Mutations in a minibinder against a peptidase M24 domain-containing protein

The site on this peptidase M24 domain-containing protein posed a mixed chemical problem. It consisted mostly of loops, in which aromatic rings and prolines lay among charged side chains and exposed backbone. A binder had to cover the nonpolar surfaces while making up for any water it displaced from the polar groups. All structures and binding effects described here were computed, and none was measured.

Target sequence: MLNLHDRDALEAVGAHYNASNMMRVRNMTRDAVMEIAGLIKPGMIEEQALELAKHVLAEREMLRGWHGVFVRFASNTIKTFGAPSDVGVVLGEDDIFFIDIGPTWQGFEGDGGQTFVTGTDIGKARCAQDSQAIFHEVRRHWLTTGATGKALYLFAAQASERRGWELNMDLDGHRLSDFPHTAIYKGAMADIEFTPSSQLWVLEIHIRHPDHTYGAFFEDMLLEDEYFAESSERTRLL

Starting binder, a helical design of 69 residues: MEINEVFPRSKLRELFSAANAYLEENGIEDEDIDYDEVFDMLADKFPELKLLGVKEALIAFLKEQYGER

Backbone model:
């Protein structure tokens, strides 16, 4: 039986762990998500977008991963991990999609996910933006209070509800390490009864419209402010 | 039957990680995967897979992970 208070056991790393390479792979993963998103256009079928994603990842030596490559369009954005997408969903001119990739690169795990919109629908745009905003609300709660993993996901659910979204608790964080993190701890961050350490965990936010018509996903390594842009709202005309 | 109706996410990740470790150890590329072979290896490590009758659902899950929808 796992002791959910045992930081040393649950935050262990493998023999090949290297913090610099984990951060390198995190940055590579974020870059890949953005490239894939830039290639996805209205009129594509989800399977076509998945082929594009796999091509981008193969060119970057990131195709083999610790979980599958996911591109989810429209109604498929409500689906949890392990649920198959409905086949043949076409991305509309005013629609929503997310990318979720878990590559491995030279024995190091990456994990990154983000949601994008194609048009001007206020609800979909707000859902995509809120998945990221909730991620950062939770991350800042972690920084300022030292909340346990369990407390962080209770906070995430409250933050989601305040914004009018339902949080999917099936996606409740996990370890990230040299491959495979499941040899260390295969459970959820939401279950741990200590404050997760920086760089060892993935924070996941999957929210859904209450009618389950669409959703949004955002995930990244749990990191301090220095690893994120100071303000994403501050735009330079350049 | 969908595999996520039988197993929680943590178990599915454990099974996929074991599959990947096997493929890496044996030098098997994604396009060369024999899914019956992988299932048999997983069932040796996780006997519940045979008891629950989930072979087709688990293979479908693995195919989706490796991009063979």
């Amino acid at each position: 039986m796992l002791n959910l208070h045992d930081r040393d056991a649950l935050e262990a790393v493998g023999a090949h762990y290297n913090a610099s390479n984990m951060m390198r792979v995190r940055n590579m993963t974020r870059d890949a998500v953005m490239e894939i998103a830039g290639l996805i256009k209205p009129g594509m079928i989800e399977e076509q977008a998945l082929e594009l994603a796999k091509h981008v990842l193969a060119e970057r030596e990131m195709l083999r991963g610790w979980h599958g490559v996911f591109v989810r369009f429209a109604s498929n954005t409500i689906k949890t991990f392990g649920a198959p997408s409905d086949v043949g969903v076409v991305l509309g001119e005013d629609d929503i999609f997310f990318i979720d990739i878990g590559p491995t690169w030279q024995g190091f795990e990456g994990d990154g996910g983000q949601t994008f919109v194609t048009g001007t629908d206020i609800g979909k745009a707000r859902c995509a933006q809120d998945s990221q905003a909730i991620f950062h609300e939770v991350r800042r709660h972690w920084l300022t209070t030292g909340a346990t993993g369990k407390a962080l996901y209770l906070f995430a659910a409250q933050a989601s509800e305040r914004r009018g979204w339902e949080l999917n608790m099936d996606l409740d964080g996990h370890r990230l390490s040299d491959f495979p993190h499941t040899a260390i701890y295969k459970g959820a961050m939401a279950d741990i009864e200590f404050t997760p350490s920086s760089q060892l965990w993935v924070l996941e936010i999957h929210i859904r419209h209450p009618d389950h018509t669409y959703g949004a996903f955002f995930e990244d390594m749990l990191l301090e402010d220095e690893y994120f842009a100071e303000s994403s709202e501050r735009t330079r005309l350049l | 039957m969908e595999i996520n109706e039988v197993f929680p996410r943590s178990k599915l990740r454990e099974l996929f990680s074991a599959a990947n470790a096997y493929l890496e150890e044996n030098g098997i590329e994604d396009e060369d995967i024999d899914y019956d072979e992988v299932f048999d290896m997983l069932a040796d490590k996780f006997p519940e897979l045979k008891l629950l009758g989930v072979k087709e659902a688990l293979i479908a899950f693995l195919k989706e992970q490796y991009g063979e929808r």

Each candidate was built from the reference, the best design up to that point, and compared with it. The first reference was the starting binder, which could not be placed on the target with confidence.

Candidate 1. The mutation was D to W at position 30, in a binder loop, where the aspartate had no assignable contacts. The predicted verdict was an equivalent binder. W30 lay against target R64 and G65, but this added aromatic surface brought no evident benefit, and D30 was retained.

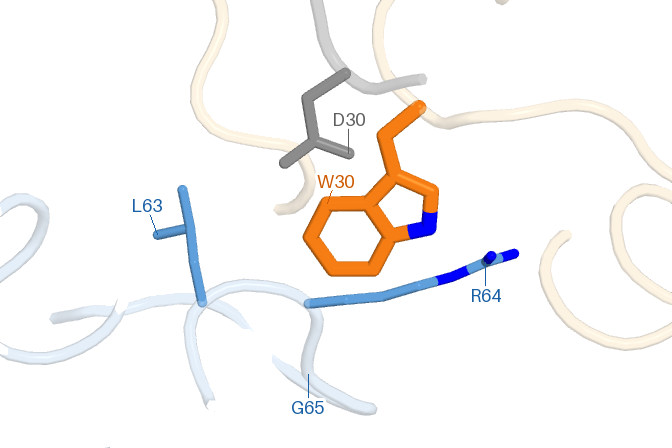
D to W at binder position 30, with the old side chain in gray, the new one in orange, and target L63, R64 and G65 in blue. Throughout, dashed lines are the polar contacts of just the one model drawn; the description keeps to bonds found in a majority of the models.

Candidate 2. The mutation was N to H at position 20, in helix 1, where the asparagine's partners were undefined. Predicted affinity probably stayed level with the reference. Exchanging the amide for an imidazole left the binding geometry unresolved, and the mutation was set aside.

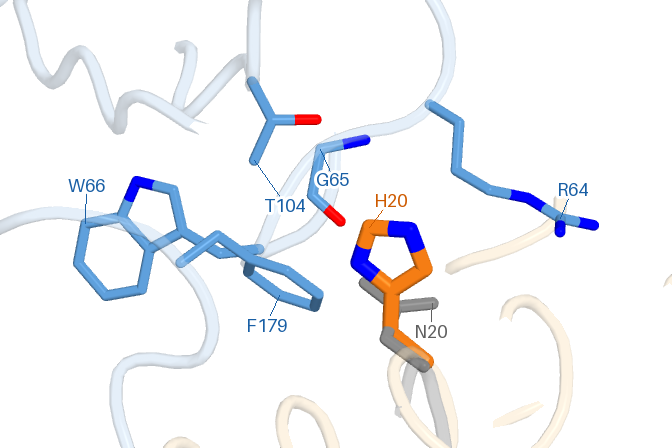
N to H at binder position 20, shown with target R64, G65, W66 and F179.

Candidate 3. The mutation was Q to S at position 65, in helix 4, again with no reliable contacts for the original residue. In the model, the binder appeared to hold the target just as tightly. Its placement remained uncertain with the shorter polar side chain, and Q65 stayed.

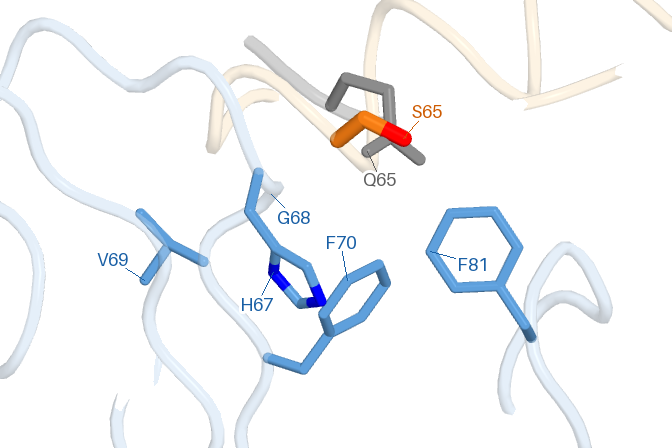
Q to S at binder position 65, shown with target H67, G68, V69 and F70.

Candidate 4. The mutation was F to Y at position 61, adding a hydroxyl to a helix 4 ring whose partners were unknown. The variant showed essentially unchanged predicted binding. No dependable complex emerged to interpret, and F61 was kept.

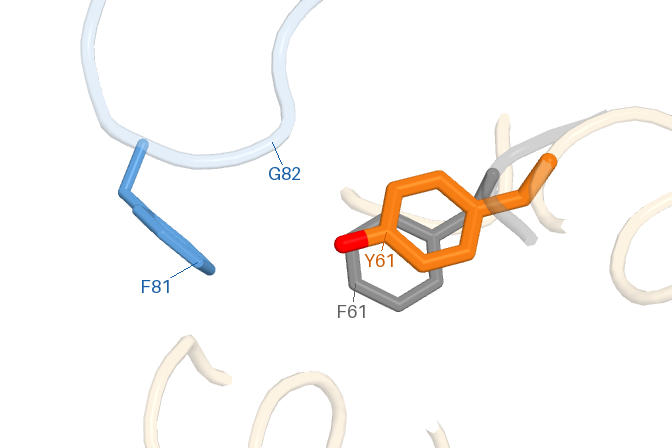
F to Y at binder position 61, shown with target F81 and G82.

Candidate 5. The mutations were F to I at position 16, in helix 1, and E to S at position 68, in helix 4. Neither original residue had assignable contacts. The computed verdict was a greatly improved binder, which became the reference. The complex was now well defined, with I16 against target F81 and S68 making no consistent target contact. The smaller, branched isoleucine may have fitted beside F81 more easily, or removing the glutamate's charge may have helped. Neither mutation was tested alone, so the gain belonged to the pair.

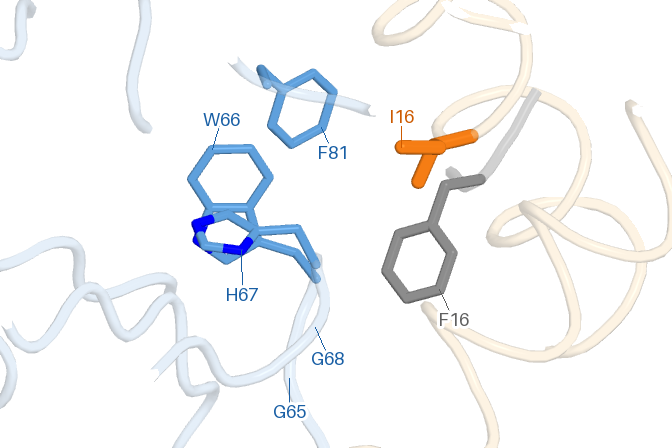
F to I at binder position 16, shown with target W66, H67 and F81.

Candidate 6. The mutation was R to A at position 13, in helix 1, where the arginine had rested against target H174. Predicted affinity sank far below the reference. The variant could no longer be positioned reliably and was dropped. A methyl group presumably could not span the distance to the histidine that the long arginine had covered.

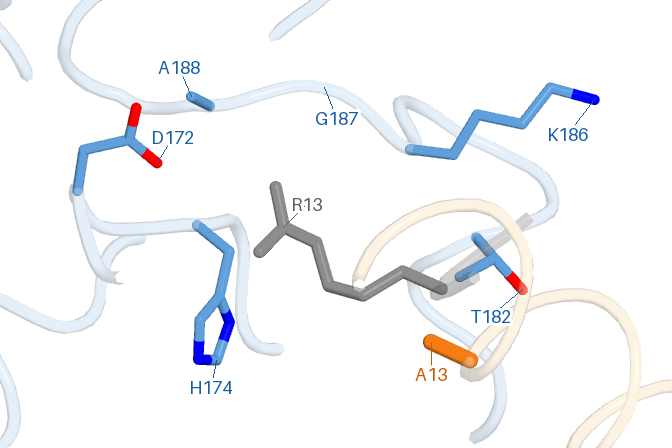
R to A at binder position 13, shown with target D172, H174 and K186.

Candidate 7. The mutations were E to D at position 2 and I to L at position 28, both in loops. E2 had lain against target P84, while I28 had only grazed target R64. With both changes, the modelled binder appeared to bind far less tightly. It lacked a trustworthy placement, so contacts could not explain why two conservative substitutions cost so much, or which mattered more. Neither was carried forward.

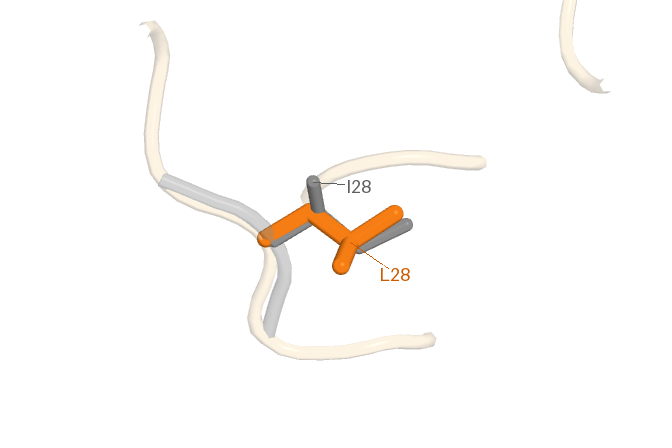
I to L at binder position 28, with the variant overlaid on the reference pose and no target residue near enough to draw.

Candidate 8. The mutation was Q to Y at position 65, where the glutamine in the current reference formed a hydrogen bond to the backbone of target G68. The variant showed much poorer predicted binding and was discarded. No clear binding geometry survived. A rigid, bulky phenol probably could not reproduce the flexible amide's approach to the backbone. Serine had been neutral here, but in a binder with no well-defined interface to lose.

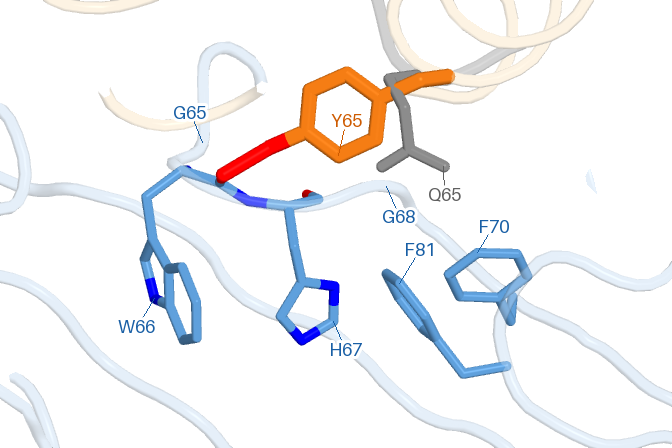
Q to Y at binder position 65, shown with target H67, G68, F70 and F81.

Candidate 9. The mutation was N to L at position 20. The asparagine had hydrogen-bonded to the backbone of target W66 and touched target F179. The predicted verdict was an impaired binder, so N20 stayed. L20 contacted target R64, G65 and F179, but its side chain could not form the hydrogen bond. Elsewhere, gains included a salt bridge from binder R9 to target D172, while binder S17, A21 and E24 lost contact with target K186, T182 and F179, respectively. The new contacts apparently did not repay the lost backbone bond and the disturbance along helix 1.

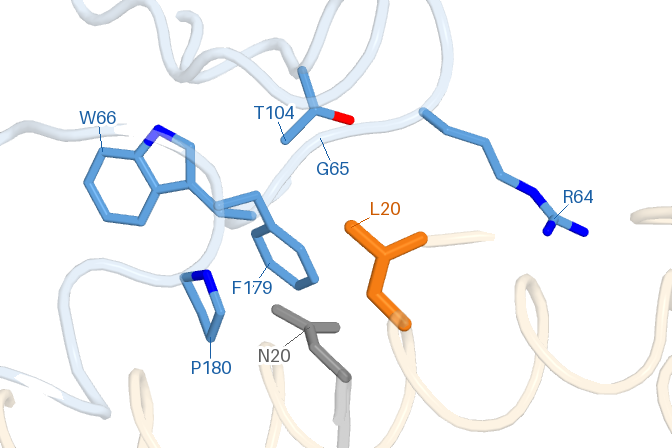
N to L at binder position 20, shown with target R64, G65, W66 and F179.

Candidate 10. The mutation was E to D at position 2 alone, shortening the side chain that met target P84. Predicted affinity fell below the reference, and E2 was retained. D2 had no persistent target contact, and nearby binder N4 exchanged target A83 for T80 and a hydrogen bond to the G82 backbone. Since charge was conserved, reach seemed the likely issue. The loss was smaller than in candidate 7, suggesting that L28 had contributed there.

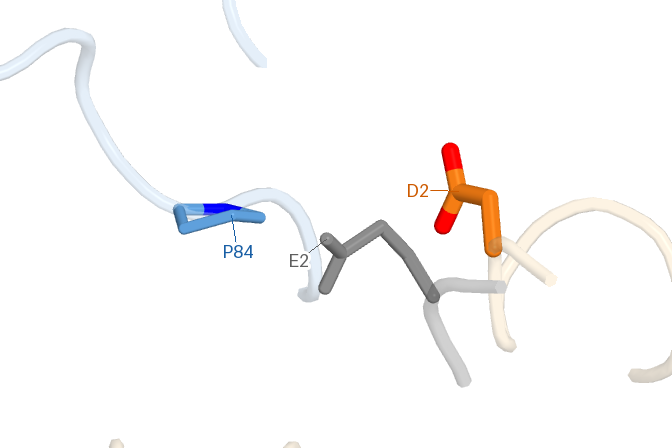
E to D at binder position 2, shown with target P84.

Candidate 11. The mutation was E to Q at position 24, in helix 1. The glutamate had formed a salt bridge with target R64 and lain against target F179 and P180. With glutamine, the binder appeared in the model to bind less tightly, and it was not kept. Q24 touched only target R64, and the binder shifted. Among other changes, binder N20 moved its hydrogen bond from the backbone of target W66 to G65. The two side chains were similar in size, so the negative charge had probably helped hold the helix in register.

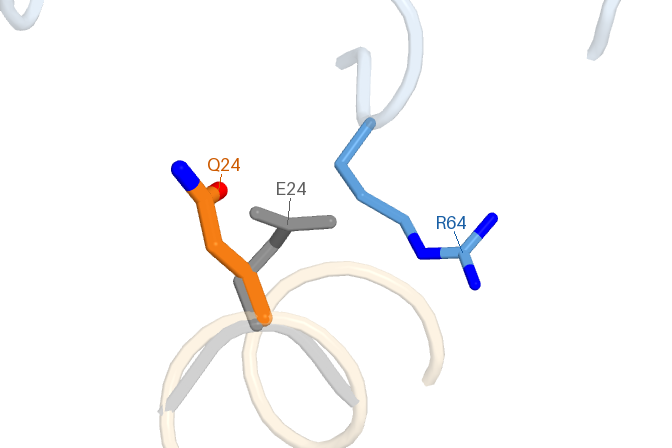
E to Q at binder position 24, shown with target R64 and the earlier binder overlaid on the new pose.

Candidate 12. The mutation was A to V at position 21, in helix 1, where the alanine had touched target T182. The variant showed better predicted binding and became the reference. V21 kept that contact and also reached target P180. Its two additional carbons plausibly covered part of the nonpolar proline ring, outweighing valine's weaker preference for helices.

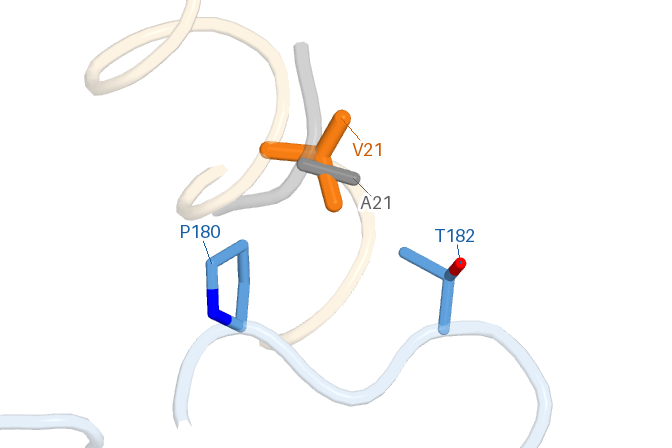
A to V at binder position 21, shown with target P180 and T182.

Candidate 13. The mutation was R to S at position 9, in helix 1. The arginine had contacted target F81 and L171 and formed a salt bridge with target E204. The computed verdict was an improved binder, adopted as the reference. S9 still touched F81 and now sat against target D170, hydrogen-bonding to it through both side chain and backbone. Binder N4 and S17 gained contacts with target T80 and H181, respectively, although V21 lost target T182 and I28 lost a backbone hydrogen bond to target R64. Compact hydrogen bonds near the start of the helix may have been worth more than a salt bridge at the end of a flexible side chain.

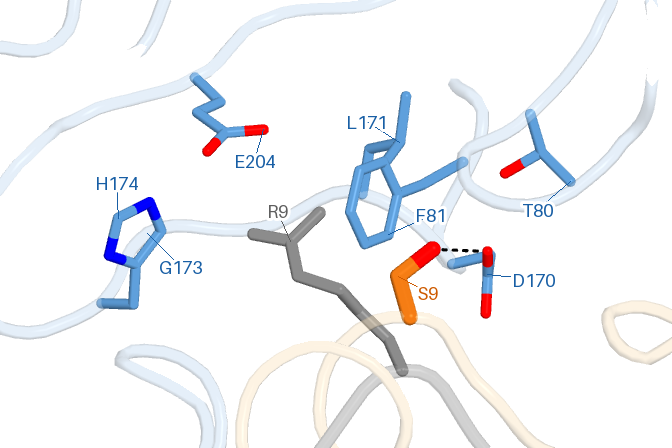
R to S at binder position 9, shown with target T80, F81, D170, L171 and E204.

Candidate 14. The mutation was E to R at position 64, reversing the charge of a helix 4 residue that had rested on target F70. Predicted affinity rose above the reference, which this candidate replaced. Binder R64 hydrogen-bonded to the backbone of target G82 and lay against target P84. Elsewhere, binder S9 gained a hydrogen bond to target T80, binder E29 a salt bridge with target R64, and binder S68 a backbone-to-backbone hydrogen bond with target V69. Arginine's length and ability to donate to a carbonyl probably suited this loop, though the distant contacts may have shared in the gain.

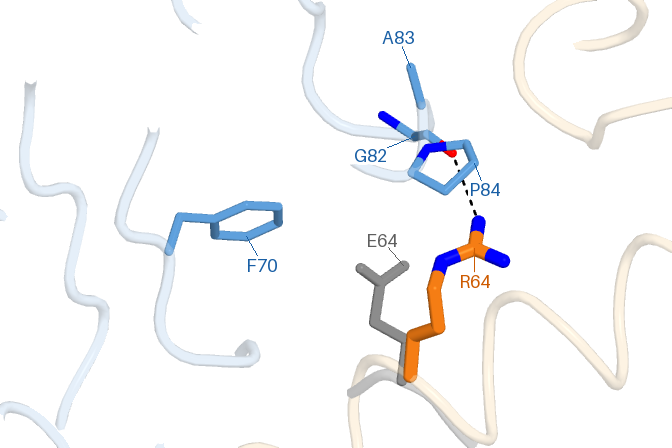
E to R at binder position 64, shown with target F70, G82, A83 and P84.

Candidate 15. The mutation was V to E at position 21, where the valine touched target P180. The modelled binder appeared to bind about as tightly, and V21 remained. E21 also lay against P180, suggesting that its methylene groups could stand in for valine's nonpolar surface.

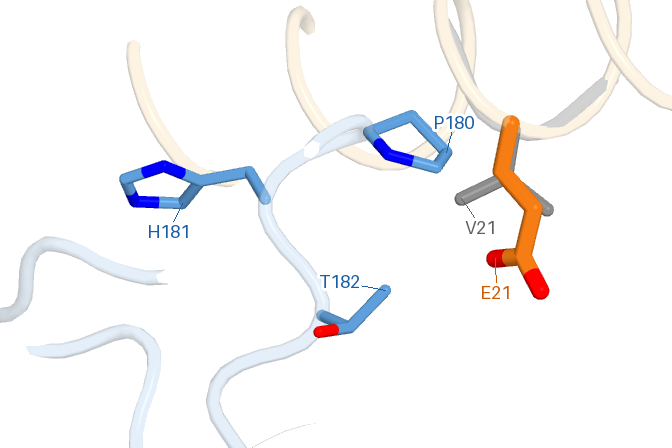
V to E at binder position 21, shown with target P180, H181 and T182.

Candidate 14 was the best design overall and was predicted to bind far better than the start. It differed from the start at S9, I16, V21, R64 and S68.

Final sequence: MEINEVFPSSKLRELISAANVYLEENGIEDEDIDYDEVFDMLADKFPELKLLGVKEALIAFLKRQYGSR

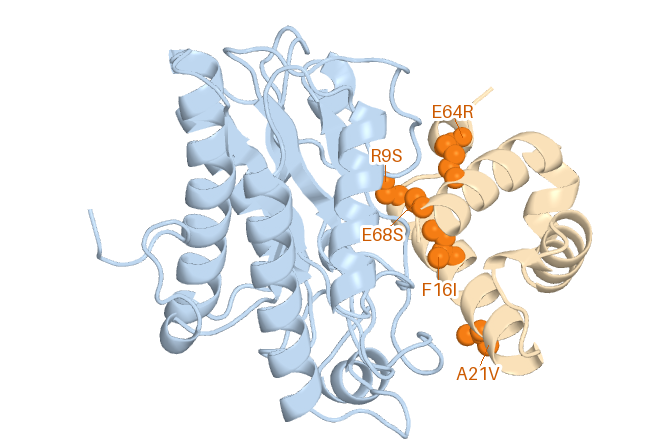
The final complex, with the target in pale blue, the binder in pale orange and the side chains that differ from the start as orange spheres.

The predictions favored a binder that gathered nonpolar side chains around target F81 and bonded to the surrounding loop backbone. Helices 1 and 4 carried most of this interface, with binder L12, I16 and F61 meeting that ring, although I16 was only assessed together with S68. Binder N20, Q65 and R64 supplied hydrogen bonds to the backbone of target W66, G68 and G82, respectively. Along helix 1, the models preferred a small hydroxyl side chain at position 9 for target D170, a long arginine at 13 for target H174, and a negative charge at 24 for target R64. Position 21 did best with enough length to reach target P180, which either valine or glutamate provided.

The predictions disfavored shortening binder E2 or R13, neutralizing E24, and replacing the amides of N20 and Q65 with leucine and tyrosine. Leucine at position 28 was also suspect, though never tested alone.